A minibinder for a bacterial helix-turn-helix protein

The target is a helix-turn-helix domain-containing protein from Pseudomonadota, or possibly one domain of it. Its site combines a helical surface, where hydrophobic residues lie among charged ones, with a long loop near the C-terminus.

Target sequence: MNRNKTKTSINAPDWHRAQIQCALRMKGYSLAQLSREYGLSSGTLANALSKPWLKGELIIAMKIGIPPEKIWPSRYYDDEKPVKRILRKVY

Starting binder, 94 residues: MSPAARLAEFQQQLPNGTAFAKTVVRKHVKPIRKISSEEEKQSARDNAKTFVNGVVDFLNLEITHPSSKEDQAAYRAFLKSFRAEQFAKLDAAN

Predicted starting complex, target first:
């Protein structure tokens, strides 16, 4: 509760899925390739684009090379409080 | 991708991932003092631990890219110690 209140209330919007896929492809990856690399079925990693899923978010963000909270701000913070993720599957 | 390229990628991922986990922990610890319910305090600690575990698990999967078994063991020991340190901060928050 002690950050993000210094200016406008605007939060950066989550990246569009096309932006995410483009950034991955610029790094030489596709979602299907990464899914298989991490032992998932080819379509599974795309689920991280549609809904909160910490494992998938970390794979994508670390392969792009930026923190996951910059890609999906809404999934990590709500009015400066960390979003509850205790019920999400972790590897 | 070549082993050298994958090692370089891991060397970028390690500080990025651990910094993210430290930020999440710090943002949980400060507000816990204002939670009156012991159940809610523990829920907040558990929430932060989920992020720490997620980062550690991801980085452990990536360690298979470093070039030697000695280096891999050192990275695994570091991550184990890192997780213990973050969990201790969360458990001590009151």
């Amino acid at each position: 509760m002690n950050r993000n209140k210094t200016k406008t209330s605007i939060n950066a919007p989550d990246w569009h899925r096309a932006q995410i896929q483009c950034a991955l492809r610029m790094k030489g990856y596709s979602l299907a390739q990464l899914s298989r690399e991490y032992g998932l079925s080819s379509g599974t990693l795309a689920n991280a684009l549609s809904k909160p899923w910490l494992k998938g978010e970390l794979i994508i963000a670390m392969k792009i090379g930026i923190p996951p909270e910059k890609i999906w701000p809404s999934r990590y913070y709500d009015d400066e409080k960390p979003v509850k993720r205790i019920l999400r599957k972790v590897y | 991708m070549s082993p050298a390229a994958r090692l370089a990628e891991f060397q970028q991922q390690l500080p990025n991932g651990t910094a993210f986990a430290k930020t999440v922990v710090r943002k949980h610890v400060k507000p816990i003092r204002k939670i009156s319910s012991e159940e809610e305090k523990q829920s907040a600690r558990d929430n932060a631990k989920t992020f720490v575990n997620g980062v550690v698990d991801f980085l452990n999967l990536e360690i298979t890219h470093p070039s030697s078994k000695e280096d891999q063991a050192a990275y695994r020991a570091f991550l184990k110690s890192f997780r213990a340190e973050q969990f201790a901060k969360l458990d001590a928050a009151n």

All structures and effects on binding here are judged by computer prediction, and none is measured. Each step changes the current lead, initially the starting binder, and only a predicted improvement is carried forward.

Q: Step 1 is D to E at position 46, in binder helix 2, where the aspartate has no stable contact with the target. Is this variant predicted to outperform the current lead at binding?

A: No, it is predicted to underperform by a wide margin and is dropped. It cannot be placed reliably on the target, so the contacts do not explain why one extra methylene matters so much.

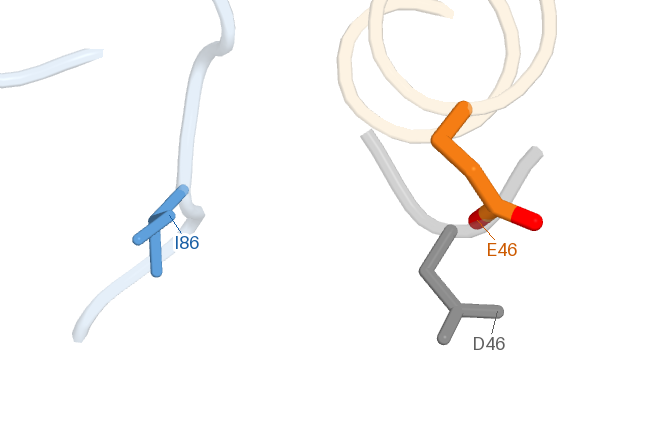
D to E at position 46 with target I86, showing the old side chain in gray, the new one in orange and the target residue in blue. Dashes in these pictures mark polar contacts in a single prediction; the discussion ignores those that don't recur across predictions.

Q: Step 2 combines L to F at position 61 with H to K at position 65. Neither original residue, both in helix 2, consistently touches the target. What happens to predicted affinity?

A: Predicted affinity rises, and this variant becomes the current lead. F61 rests against target Y38, while K65 forms a salt bridge with target E37 despite the nearby positive charge of target K63. Binder P31 and T50 now meet target P82 and L87, respectively, and binder N47 loses its hydrogen bond to the target's R85 backbone. Aromatic packing and charge pairing may both help, but their effects cannot be separated.

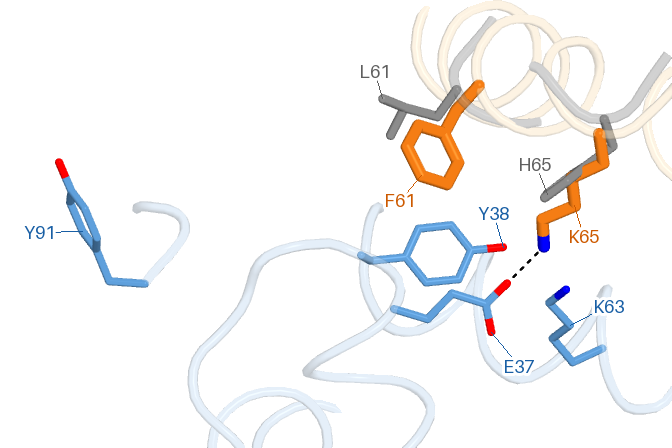
L to F at position 61 and H to K at position 65, with target E37, Y38 and K63.

Q: Step 3 makes V to M at position 55 and E to S at position 62, in helix 2. V55 touches target L58, while E62 lies against target Y38 and hydrogen-bonds to it. Would you expect a gain or a loss for binding?

A: Seemingly a large loss in the prediction, so neither change is kept. No reliable bound arrangement emerges. Methionine may crowd the interface, or serine may be too short to reach target Y38.

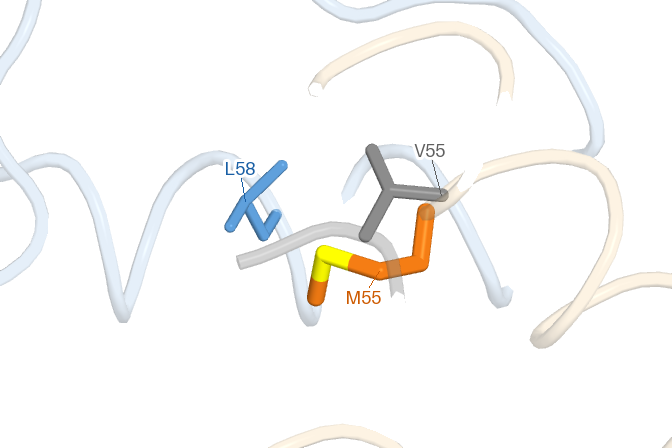
V to M at position 55, with target L58.

Q: Step 4 is P to Y at position 31, in helix 1, where proline touches target P82. Is the variant predicted to bind better than the current lead?

A: Yes, it is predicted to bind far better and takes the lead. Y31 lies across target K81 and P82. Binder K34 gains a salt bridge with target E80, and binder N47 gains hydrogen bonds to the target backbone at V83 and R85, while binder Q13 leaves target M62. The ring may help, or removing proline, which cannot donate a backbone hydrogen bond, may let the helix settle against the loop.

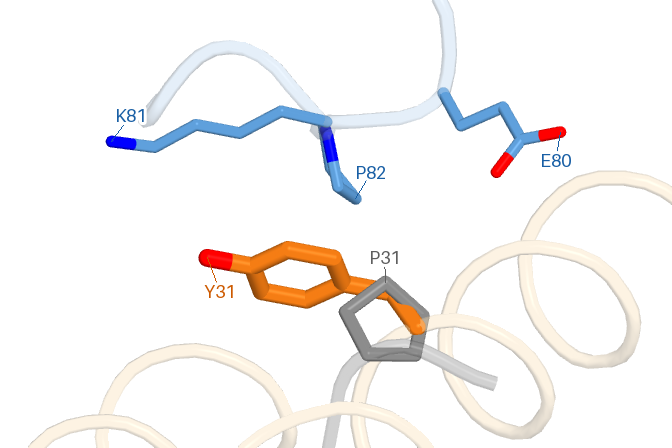
P to Y at position 31, with target E80, K81 and P82.

Q: Binder F51, in helix 2, contacts target L54, Y76 and R85. What happens to modelled affinity when step 5 introduces F to I at position 51?

A: Modelled affinity rises, and the change joins the current lead. I51 keeps only the contact with target R85. Binder H28 now reaches target Y77 and binder E62 pairs with target K63, though binder S43 loses a hydrogen bond to target K84. The smaller side chain may let the rest of the interface seat better.

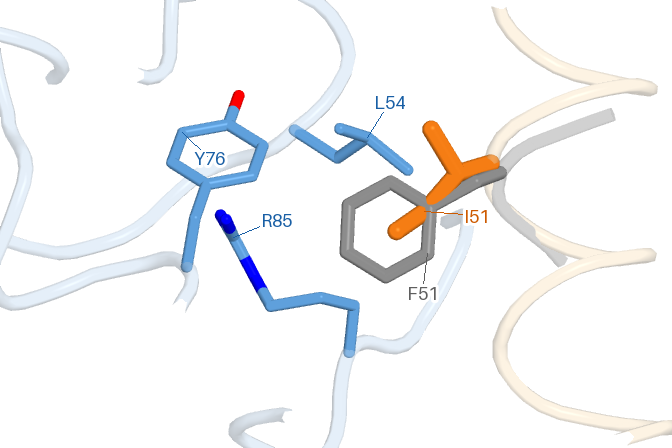
F to I at position 51, with target L54, Y76 and R85.

Q: Step 6 is F to I at position 58, where the helix 2 ring sits against target Y38, I59 and M62. Would you call this a gain or a loss for binding?

A: Seemingly neither; the prediction is a wash, and F58 stays. I58 keeps those partners and adds target L58, suggesting that this hydrophobic patch does not require a ring.

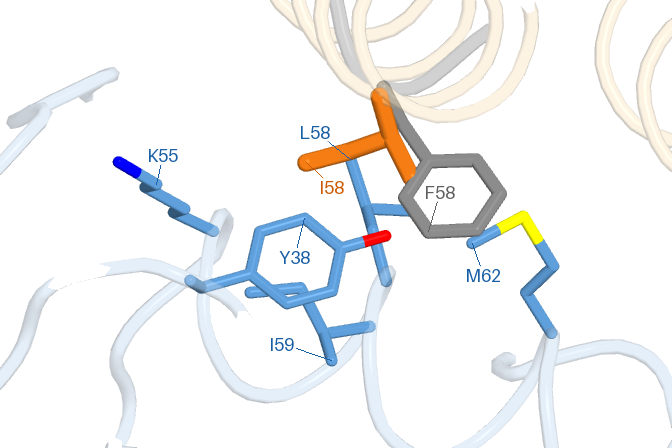
F to I at position 58, with target Y38, L58, I59 and M62.

Q: Step 7 is K to R at position 27, in helix 1. The lysine forms a salt bridge with target E69 and leans on target Y77. Is the variant expected to outperform the current lead?

A: No, they are predicted to perform alike. R27 keeps the contact with target Y77 but lacks the salt bridge, which may therefore contribute little.

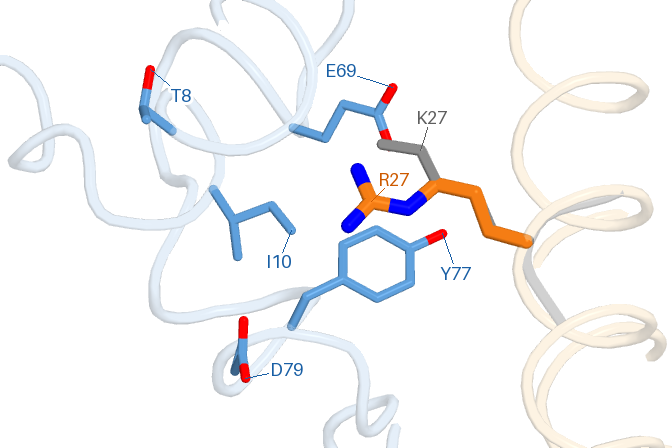
K to R at position 27, with target E69, Y77 and D79.

Q: Step 8 returns to the phenylalanine against target Y38, I59 and M62. What happens to computed affinity with F to Y at position 58?

A: Computed affinity holds steady. Y58 preserves the packing and adds a hydrogen bond to target Y38, which may only repay the cost of taking the hydroxyl out of water.

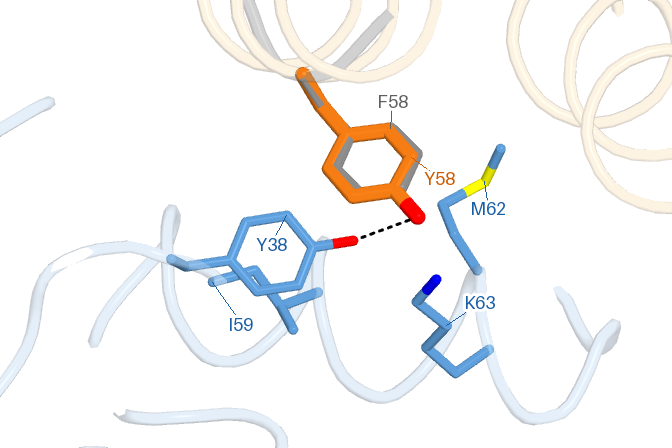
F to Y at position 58, with target Y38, I59, M62 and K63.

Q: Step 9 pairs E to W at position 9 with D to M at position 57. In helix 1, E9 hydrogen-bonds to target Y29 and forms a salt bridge with target K63; in helix 2, D57 grazes target L87. Is this likely a gain or a loss?

A: Seemingly a loss for predicted binding, and both changes are dropped. W9 rests on target K63 without the former polar bonds, M57 meets target L87, and binder E62 loses its salt bridge to target K63. Dismantling this polar network is a plausible cause, although neither change is tested alone.

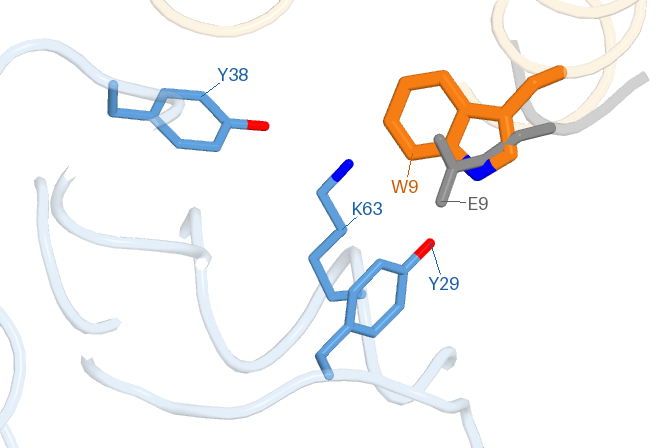
E to W at position 9, with target Y29, Y38 and K63.

Q: Step 10 is R to K at position 6, where the helix 1 arginine forms a salt bridge with target E37. Is the variant predicted to outperform the current lead?

A: No, their predicted binding is similar. The shorter K6 makes no lasting contact, so the bridge seems dispensable, perhaps because binder K65 also pairs with target E37.

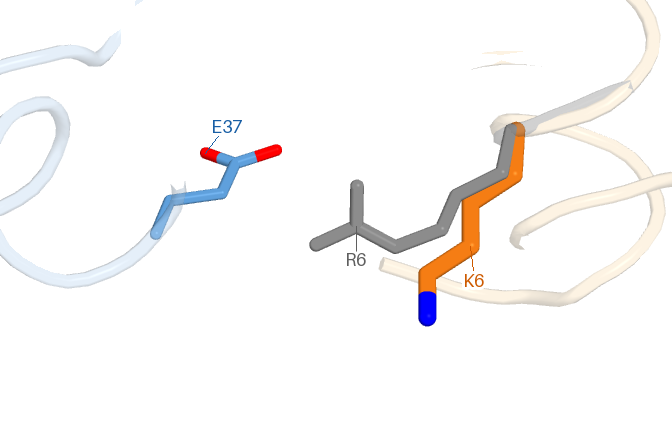
R to K at position 6, with target E37.

Q: Binder K30, in helix 1, only brushes target E80. What happens to predicted affinity when step 11 introduces K to N at position 30?

A: Predicted affinity holds steady. N30 has no regular target partner, and there is probably little to lose at this marginal position.

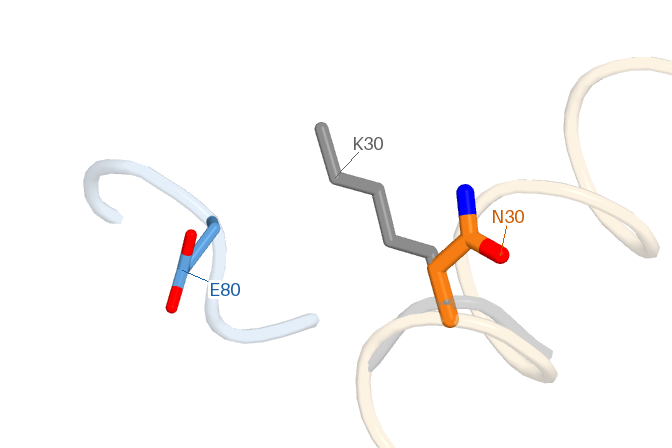
K to N at position 30, with target E80.

Q: Step 12 is K to E at position 34, reversing the charge of a helix 1 residue that pairs with target E80. Would you expect a gain or a loss?

A: Seemingly neither, as modelled. E34 places its negative charge near target E80 with no evident penalty, possibly because water screens charges beside this loop.

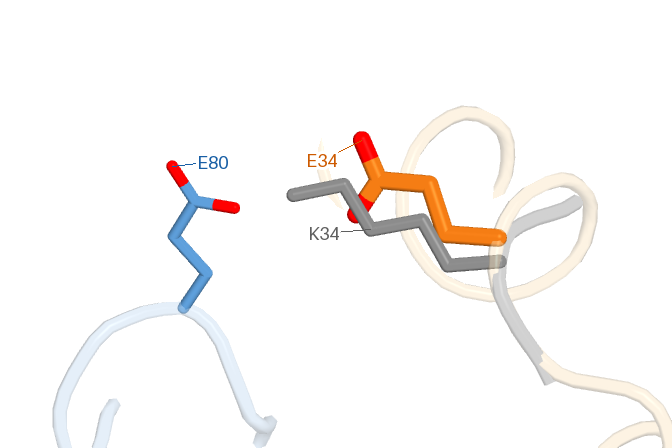
K to E at position 34, with target E80.

Q: Step 13 joins K to R at position 27 with T to I at position 50. K27 engages target E69 and Y77, and T50, in helix 2, touches target I86 and L87. Is the pair expected to outperform the current lead?

A: No, the designs are predicted to perform alike. R27 keeps both the salt bridge and the packing this time. I50 only skims target L54, R85 and L87, while binder I51 reaches target Y76. The small packing shifts may offset one another.

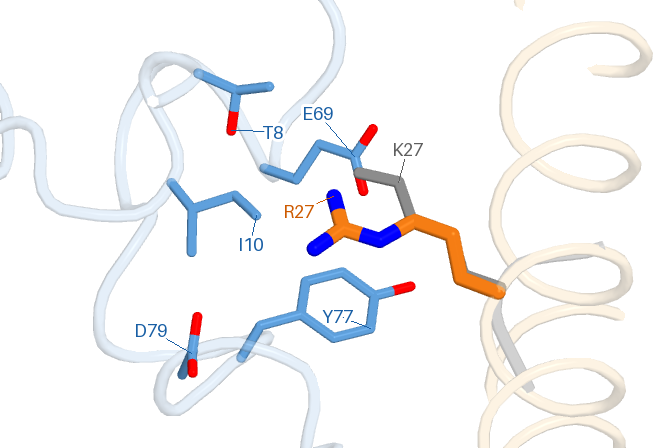
K to R at position 27, with target E69, Y77 and D79.

Q: Binder F20, in helix 1, nestles among target L58, P68, E69 and Y76. What happens to computed affinity in step 14, with F to Y at position 20?

A: Computed affinity stays level. Y20 contacts target P67, P68 and E69, giving up L58 and Y76. The surface appears broad enough to accept a ring in more than one placement.

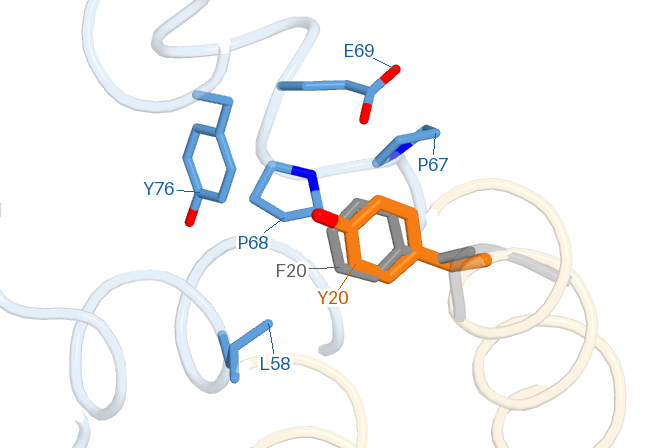
F to Y at position 20, with target L58, P67, P68, E69 and Y76.

Q: Step 15 makes F to W at position 20, on that same patch, and N to E at position 47. N47, in helix 2, touches target K84 and hydrogen-bonds to the target backbone at V83 and R85. Is this a gain or a loss, in your view?

A: Seemingly a wash for predicted binding. W20 keeps the phenylalanine's partners, adds target P67 and hydrogen-bonds to target E69. E47 lies along target K84, R85 and I86, bonding to the backbone of the latter two, and binder I51 shifts from target R85 to Y76. Both replacements seem to preserve the original roles, though opposing effects could cancel.

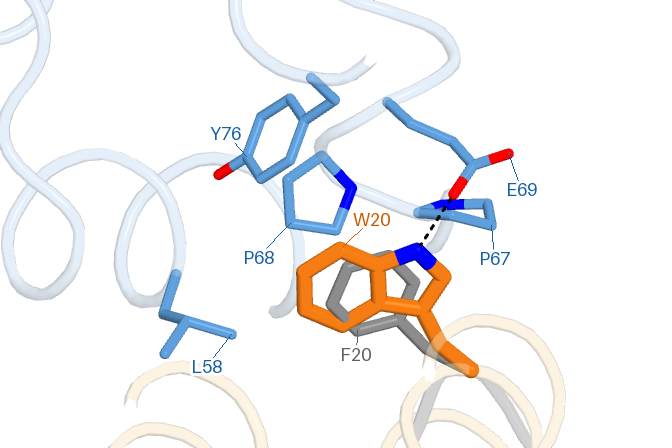
F to W at position 20, with target L58, P67, P68, E69 and Y76.

Q: Step 16 combines G to A at position 54 with K to P at position 69. G54, in helix 2, lightly touches target L58 and L87; K69, in helix 3, has no stable target contact. Is the variant predicted to outperform the current lead?

A: No, they perform alike in the prediction. A54 meets target L54, and P69 remains uninvolved. There appears to be room for a methyl group, and the proline may be tolerated because it lies outside the binding helices.

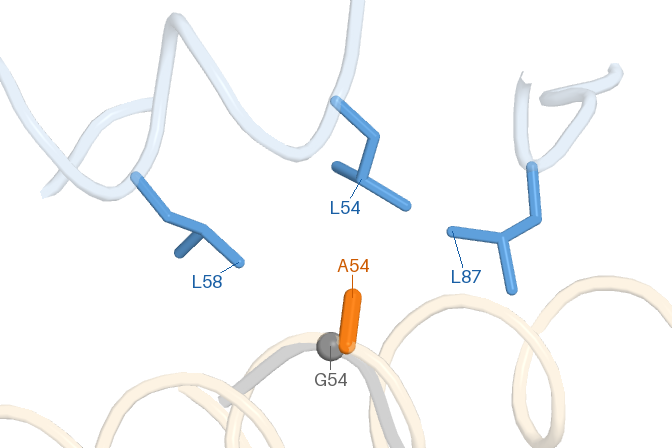
G to A at position 54, with target L54, L58 and L87.

Q: Binder Y31 covers target K81 and P82. What happens to modelled affinity when step 17 introduces Y to V at position 31?

A: Modelled affinity holds steady. V31 touches only target P82, binder H28 leaves target Y77, and binder K34 loses its bridge to target E80. Since valine suffices, the gain in step 4 probably owes more to removing proline than to adding a ring.

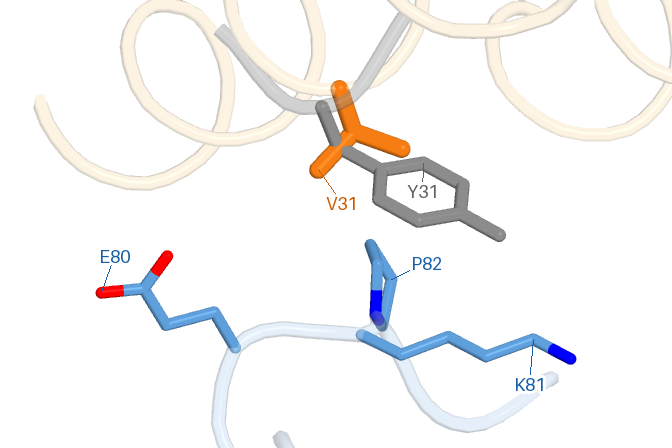
Y to V at position 31, with target E80, K81 and P82.

Q: Step 18 is Y to W at position 31, again replacing the tyrosine on target K81 and P82. Would you expect a gain or a loss?

A: Seemingly neither, by the prediction. W31 spans target E80, K81 and P82, while binder H28 loses contact with target Y77. Side-chain size again seems to matter little here.

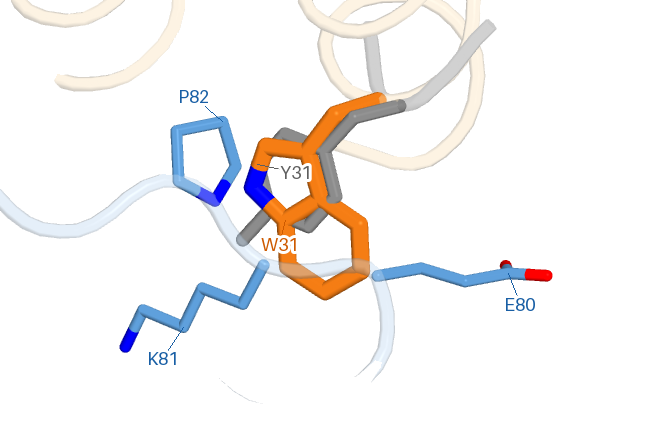
Y to W at position 31, with target E80, K81 and P82.

Q: Step 19 is N to F at position 53, where the helix 2 asparagine just reaches target L87. Is the variant predicted to outperform the current lead?

A: No, predicted binding is about the same. F53 settles against target L87, but this contact may be too peripheral to matter.

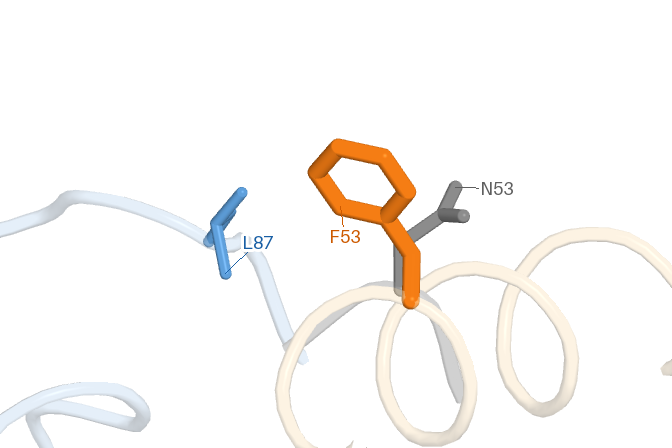
N to F at position 53, with target L87.

The best design overall is the lead from step 5, predicted to bind far better than the start, with a confidently modelled interface. It carries P to Y at position 31, F to I at position 51, L to F at position 61 and H to K at position 65.

Final sequence: MSPAARLAEFQQQLPNGTAFAKTVVRKHVKYIRKISSEEEKQSARDNAKTIVNGVVDFLNFEITKPSSKEDQAAYRAFLKSFRAEQFAKLDAAN

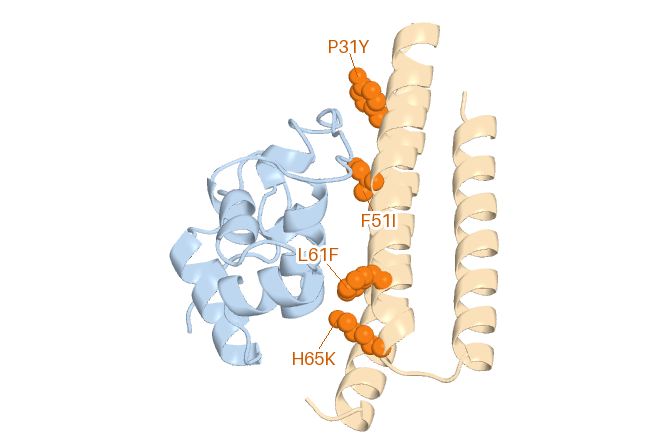
The whole final complex, with the target in pale blue, the binder in pale orange and side chains that differ from the start as orange spheres.

Against the target's helical surface, the predictions favor an aromatic residue at binder position 20 and a sizeable hydrophobic or aromatic one at 58. They also favor F61 and K65, taken together, beside target Y38 and E37. Along the target loop, they prefer isoleucine to phenylalanine at binder position 51 and accept tyrosine, valine or tryptophan at 31, while a polar side chain at 47 bonds to the target backbone. Extra peripheral packing and the individual salt bridges from binder positions 6, 27 and 34 appear to count for little.

The predictions argue against proline at binder position 31 and glutamate at 46. They also favor keeping binder E9 and E62 for the polar network around target Y29, Y38 and K63, and leaving binder V55 and D57 alone, although that advice rests on paired changes.